# Nanobody variants against the B5 domain of phenylalanine–tRNA ligase

A methionine on a target loop stood out at this site, with three side chains of the starting nanobody gathered around it. It belonged to the B5 domain of the phenylalanine–tRNA ligase beta subunit from Anaeromyxobacter dehalogenans. The structures and outcomes we will follow were computed, so they are plausible but untested by experiment.

Target sequence: VASPEVRMRWDRPAQVLGMPVSREDARRILLSLGFEERASDGDAVSFGVPSWRVDVSIEEDLVEEIVRTLGYDAIPE

Starting nanobody: EVQLLESGGGEVQPGGSLRLSCAASGFTLSEYVMSWYRQAPGKQREWVSTIWPNGRTFYAESVKGRFTISRDNAKNTLYLQMSSLRAEDTAVYYCAKLRFRLSELRLASGGFDYWGQGTLVTVKP

Predicted complex (target, then binder):
């Protein structure tokens, strides 16, 4: 089965959290979790979803992964 | 009923310090992402600082090293300790509660659902 893609607006994590989340941080987090960066149109980006992540299918799922990772203080500068 | 009540604002000389308080009622403050914002006359509201339920803190670059966000869970109160104040810090400061706990992020609408009335901080020129 082809890898599904999920499109995420770059400003969506910040909208949800009410605080800034940079594109660089969001990208780094998702790449570290096994997602693949695909097409971008300036305001949004599509990520390929790893085959073992059957629980990720919509924008909000990507935002949730970003938020969880930020909360653990595990991301080096 | 959720309420947020800011206090502690006032006039201060440049280089001075103030501590703002945000007394919360109707919810447990430590379960939510809490933020401070500020708005100077004629400007858009600007994010200042955020504290997460696990205690992690975040700051705008313009205040980093000068402001400290904290909370007292027993008093259900959020604080902003401000030091080395400058004229550009003059603004009405607001505290805000994120709509959902982080565990509820799938409820997708996001953003803040409650804001306080604001407390004015004036740093004299």
């Amino acid at each position: 089965v082809a890898s599904p893609e999920v499109r995420m607006r770059w400003d969506r994590p910040a909208q949800v959290l009410g605080m800034p989340v940079s594109r660089e941080d969001a990208r780094r987090i998702l790449l570290s979790l096994g997602f693949e960066e695909r097409a971008s149109d300036g305001d949004a980006v599509s990520f390929g979803v790893p085959s073992w992540r059957v629980d990720v299918s919509i924008e909000e799922d990507l935002v949730e992964e970003i938020v969880r990772t930020l909360g653990y203080d595990a991301i080096p500068e | 009923e959720v309420q947020l009540l800011e206090s502690g604002g006032g006039e201060v000389q440049p280089g001075g310090s103030l501590r703002l308080s945000c007394a919360a009622s109707g919810f447990t403050l430590s379960e939510y992402v809490m933020s401070w914002y500020r708005q100077a006359p004629g400007k858009q509201r600007e994010w200042v600082s955020t504290i997460w339920p696990n205690g992690r803190t975040f700051y705008a670059e313009s205040v980093k090293g000068r402001f400290t966000i904290s909370r007292d869970n027993a008093k259900n109160t959020l604080y902003l300790q401000m030091s080395s104040l400058r004229a550009e810090d003059t603004a009405v400061y607001y505290c805000a509660k994120l709509r959902f706990r982080l565990s509820e992020l799938r409820l997708a609408s996001g953003g803040f659902d409650y804001w306080g009335q604001g407390t004015l901080v004036t740093v004299k020129p």

Numbering runs sequentially along each chain, without an antibody scheme. That methionine, M19, met the binder's framework W47 and CDR2 residues T50 and F58. CDR2 also covered target L70 and G71, while CDR3 reached across helical residues including R12, L17, E64 and V67. Each candidate was made from, and compared with, the best design so far, the incumbent.

1. R56N, in CDR2, was predicted to be tolerated, and the incumbent stayed. The arginine had formed a salt bridge with target D73 and a hydrogen bond to the backbone of L70. The asparagine could not be placed reliably, but the result suggested that the positive charge was dispensable.

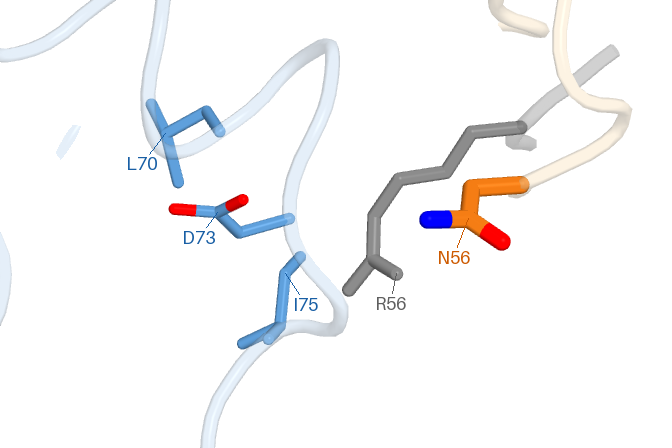
R56N is shown with the old side chain in gray, the new one in orange, and target L70, D73 and I75 in blue. Dashes in these pictures mark polar contacts in a single prediction; the description keeps to bonds found in a majority of the models.

2. With F58M, also in CDR2, the modelled interaction was essentially unchanged. The phenylalanine had rested against target M19. Methionine might have offered a similar nonpolar surface, although its position was uncertain.

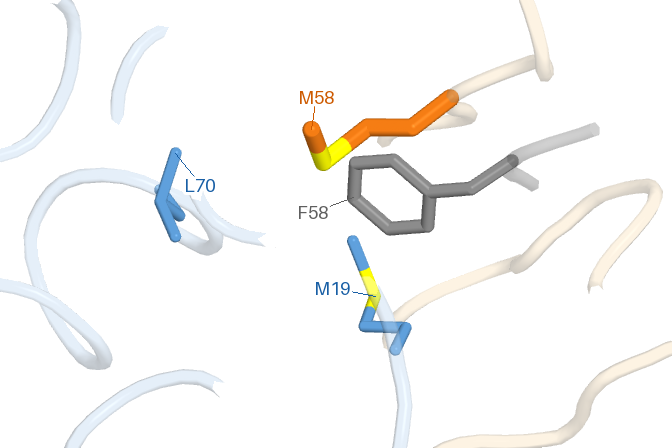
F58M is shown with target M19 and L70.

3. F58V was predicted to be tolerated, without improving on the incumbent. No dependable structure showed whether the shorter valine reached target M19. Together, the two replacements implied that this position did not require an aromatic ring.

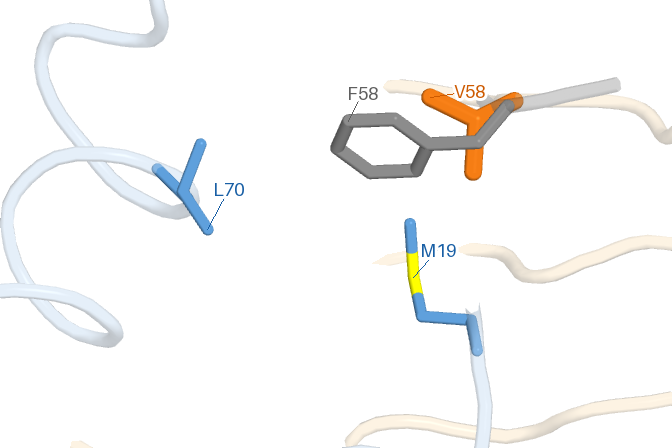
F58V is shown with target M19 and L70.

4. G111Y, in CDR3, made the modelled interaction weaker. The glycine had made backbone-to-backbone hydrogen bonds with target Q15 and V16. Such a close approach may have left too little room for a large ring, though the new arrangement was unclear.

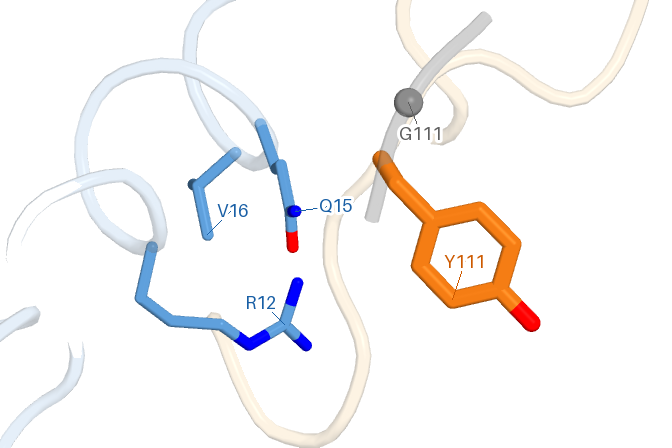
G111Y appears beside target R12, Q15 and V16.

5. The CDR3 pair A108W and G111N was predicted to be tolerated, with no gain. Binder A108 had bonded to target R12 through its backbone, as binder G111 had to Q15 and V16. Neither replacement could be located with confidence, but in this pairing, at least, position 111 did not have to be glycine.

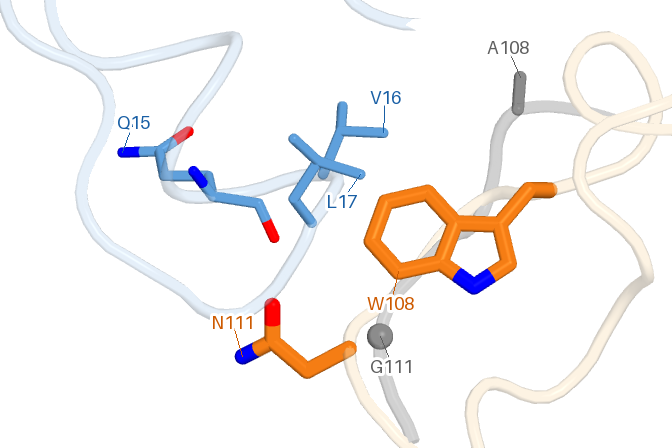
A108W and G111N appear with target Q15, V16 and L17, with the old binder laid onto the new pose.

6. A108W alone left the modelled interaction about level. A backbone hydrogen bond like the one to target R12 needs no particular side chain, which might explain the tolerance. The structure was too uncertain to say whether that bond survived.

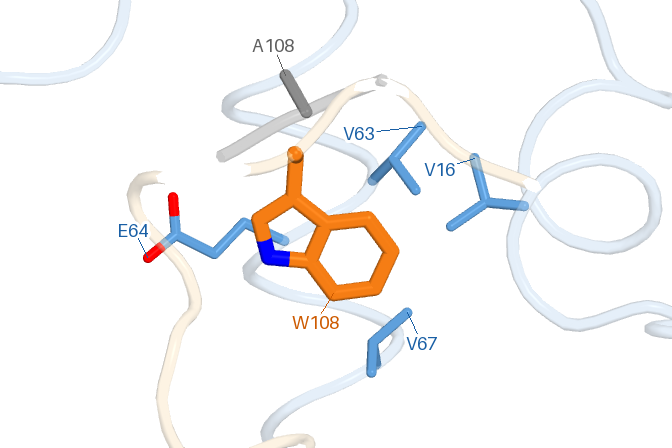
A108W appears with target V16, V63, E64 and V67, with the old binder laid onto the new pose.

7. Back in CDR2, R56S was predicted to be slightly damaging, so the starting design remained the incumbent. It removed the side chain that had bonded to target D73 and L70, and the serine had no reliable placement. Since asparagine had been tolerated, lost charge alone seemed an insufficient reason; serine's shorter reach may have mattered.

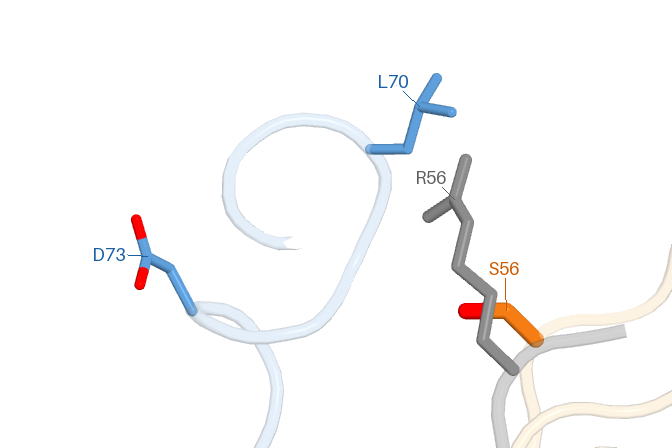
R56S is drawn with target L70 and D73.

8. W52M and N54G, together in CDR2, were predicted to be advantageous, and this candidate became the incumbent. The tryptophan had lain against target L17, V67, L70 and G71; methionine exchanged V67 for M19 and kept the rest. Glycine 54 bonded through its own backbone to that of target G71, the asparagine's former partner. In CDR3, L102 gained contact with target G71 and Y72, and S103 bonded to Y72, while links from binder R106 to target D61 and binder G111 to target Q15 disappeared. A flexible nonpolar chain and a more pliable turn may have fitted this surface better, but neither mutation could be credited alone.

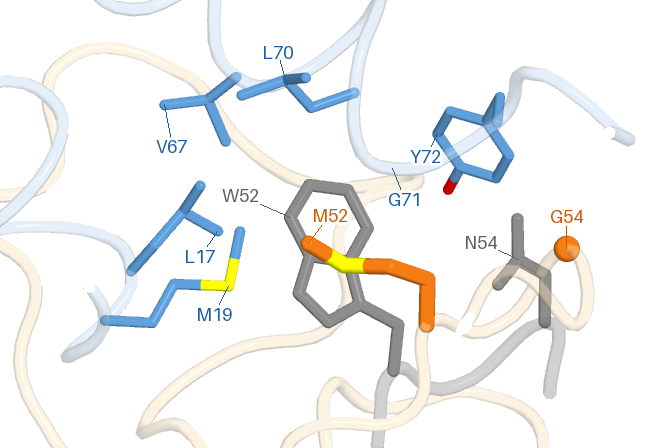
W52M and N54G are drawn with target L17, M19, V67, L70, G71 and Y72.

9. Combining P53H in CDR2 with S103W in CDR3 made little difference to the modelled interaction, and neither was kept. Proline had only grazed target G71 and Y72, whereas histidine leaned on R68 and Y72. Tryptophan lost the serine's backbone bond to target Y72 and merely brushed E64 and R68. The binder shifted, and its G54 lost the bond to target G71, so gains and losses may have cancelled.

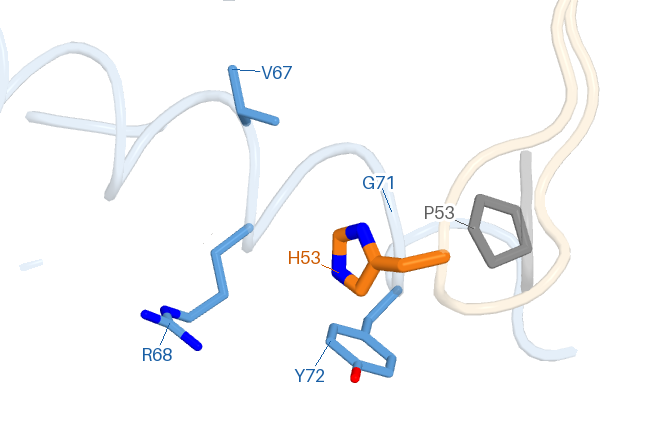
P53H is shown with target V67, R68, G71 and Y72.

10. S109L, in CDR3, was predicted to be tolerated and was not carried forward. Serine had scarcely reached target R12, while leucine settled against V16 and E60. Binder R106 regained its salt bridge with target D61, but binder S103 lost its bond to target Y72, and binder R56 approached the similarly charged target R28. Those costs perhaps offset the added packing.

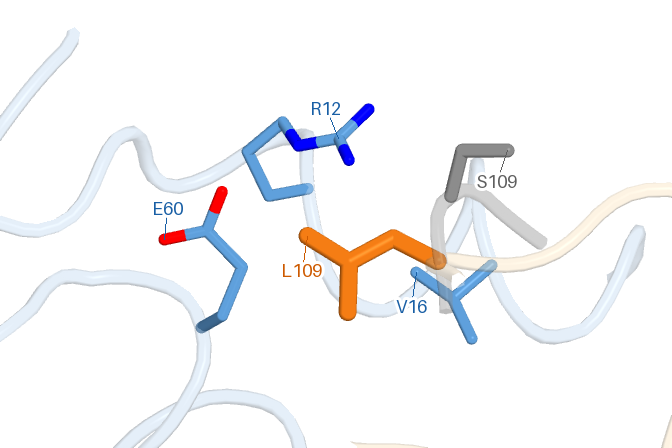
S109L is shown with target R12, V16 and E60.

11. With F112Y, in CDR3, the modelled interaction got slightly stronger, giving a new incumbent. Tyrosine preserved the ring's packing against target L17 and G18 and added a hydrogen bond to the L17 backbone. Exposed backbone offers polar partners even within a greasy patch, so the extra hydroxyl plausibly explained the small gain.

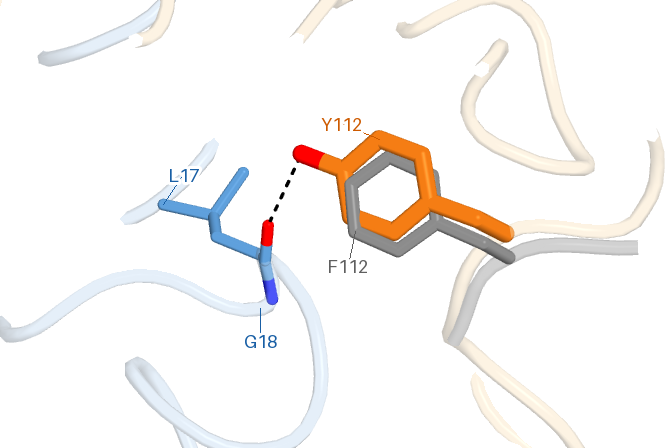
F112Y appears beside target L17 and G18.

12. The CDR3 mutation L107Y was predicted to be tolerated, leaving the incumbent in place. Leucine had touched target V16, E60, V63 and E64. Tyrosine kept only E64, to which its backbone also bonded. New polar contacts elsewhere, including a salt bridge from binder K64 to target E77, may have compensated for the lost packing.

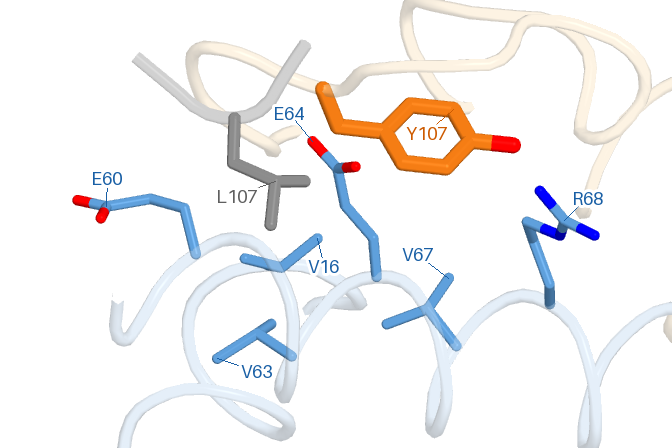
L107Y appears with target V16, E60, V63, E64, V67 and R68.

13. After S103Q, in CDR3, the modelled interaction held steady, and serine was retained. Serine had hydrogen-bonded to target Y72 through its backbone, and glutamine bonded to the same residue. Trading one polar link for another apparently added little.

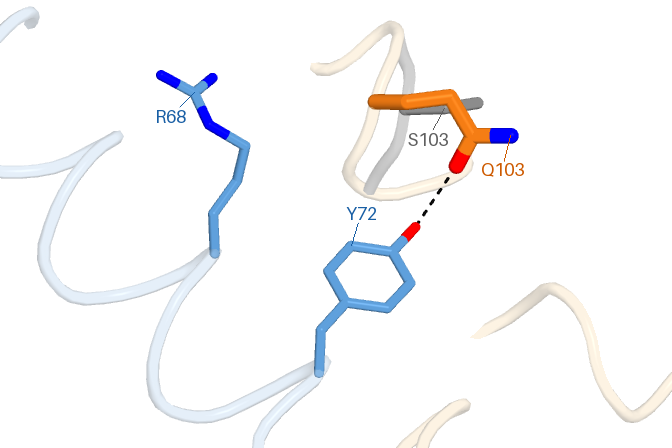
S103Q is drawn with target R68 and Y72.

14. R56S, now made in the altered CDR2, was predicted to be tolerated but was not adopted. In this incumbent the arginine sat near target R28, another positive charge, while serine bonded to the backbone of target D73. Arginine probably had less to offer here than in the starting design, where the same mutation had carried a slight cost.

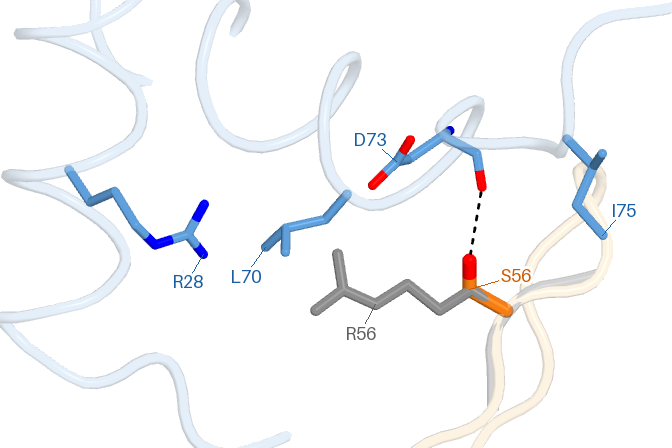
R56S is drawn with target R28, L70, D73 and I75.

15. D113F, in CDR3, made the modelled interaction stronger and was carried forward. Aspartate had made no consistent contact, whereas phenylalanine lay against target L17 and G18. Binder P53 and L102 also gained packing on target Y72 and V67, respectively. Covering a nonpolar patch with a ring seemingly outweighed several losses: binder L98 left target L17, and binder G111 and Y112 lost their bonds to the target backbone.

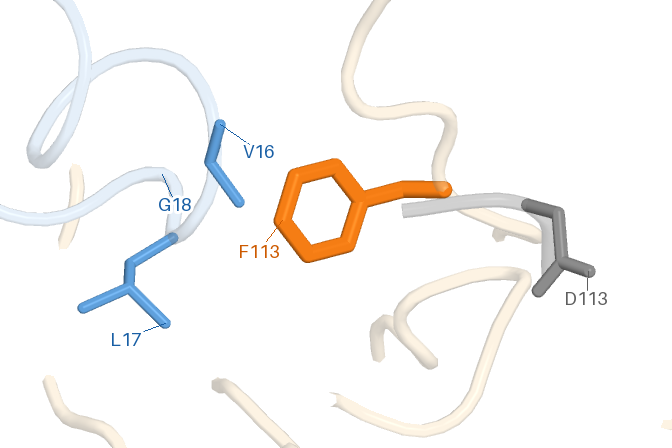
D113F is shown with target V16, L17 and G18.

16. S109L, repeated on this incumbent, was predicted to be tolerated and was not kept. Where serine had hardly touched target R12, leucine bonded to it through the backbone and also contacted target E60. Binder F113 meanwhile lost contact with target G18. The contacts did not clearly explain the lack of gain.

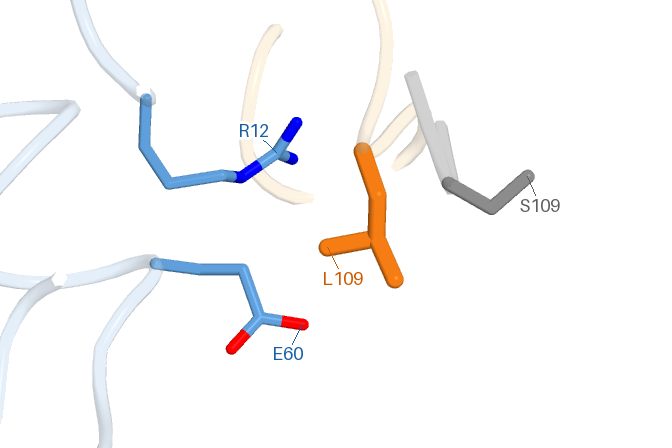
S109L is shown with target R12 and E60.

The best design overall was candidate 15, carrying W52M, N54G, F112Y and D113F. It was predicted to be far better than the start, with moderate confidence in its modelled interface.

Final nanobody: EVQLLESGGGEVQPGGSLRLSCAASGFTLSEYVMSWYRQAPGKQREWVSTIMPGGRTFYAESVKGRFTISRDNAKNTLYLQMSSLRAEDTAVYYCAKLRFRLSELRLASGGYFYWGQGTLVTVKP

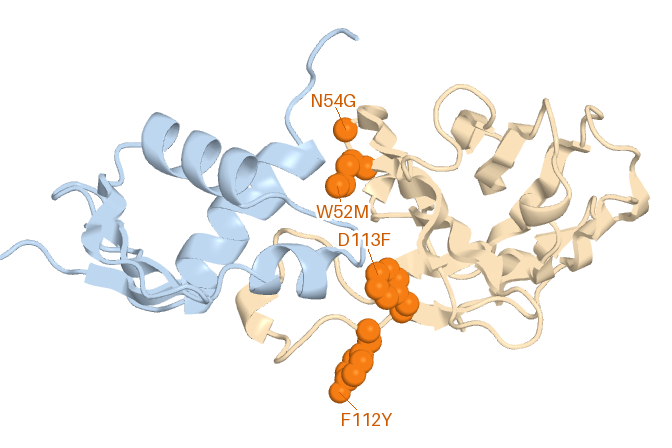
The whole final complex shows the target in pale blue, the binder in pale orange, and side chains that differ from the start as orange spheres.

So what did this target want? The predictions favored nonpolar cover over target L17, G18 and M19, supplied by binder W47, T50, M52, F58 and F113, with framework Y37 bonding to the target's G18 backbone. In CDR2 they favored flexible methionine at 52 paired with glycine at 54, against target L70 and G71. In CDR3 they preferred an aromatic ring to an acid at 113 and, slightly, tyrosine at 112, although its hydrogen bond did not persist. Leucines completed the surface, with binder L102 on target V67 and Y72, and binder L105 on target V16 and E64.

Binder position 58 accepted smaller nonpolar residues, and position 56 depended on its surroundings, its arginine finally pairing with target E77. Extra bulk at binder positions 53, 103, 107, 108 and 109 brought no predicted benefit. The clearest thing to avoid was a large ring at binder position 111, where the starting loop ran backbone to backbone with the target.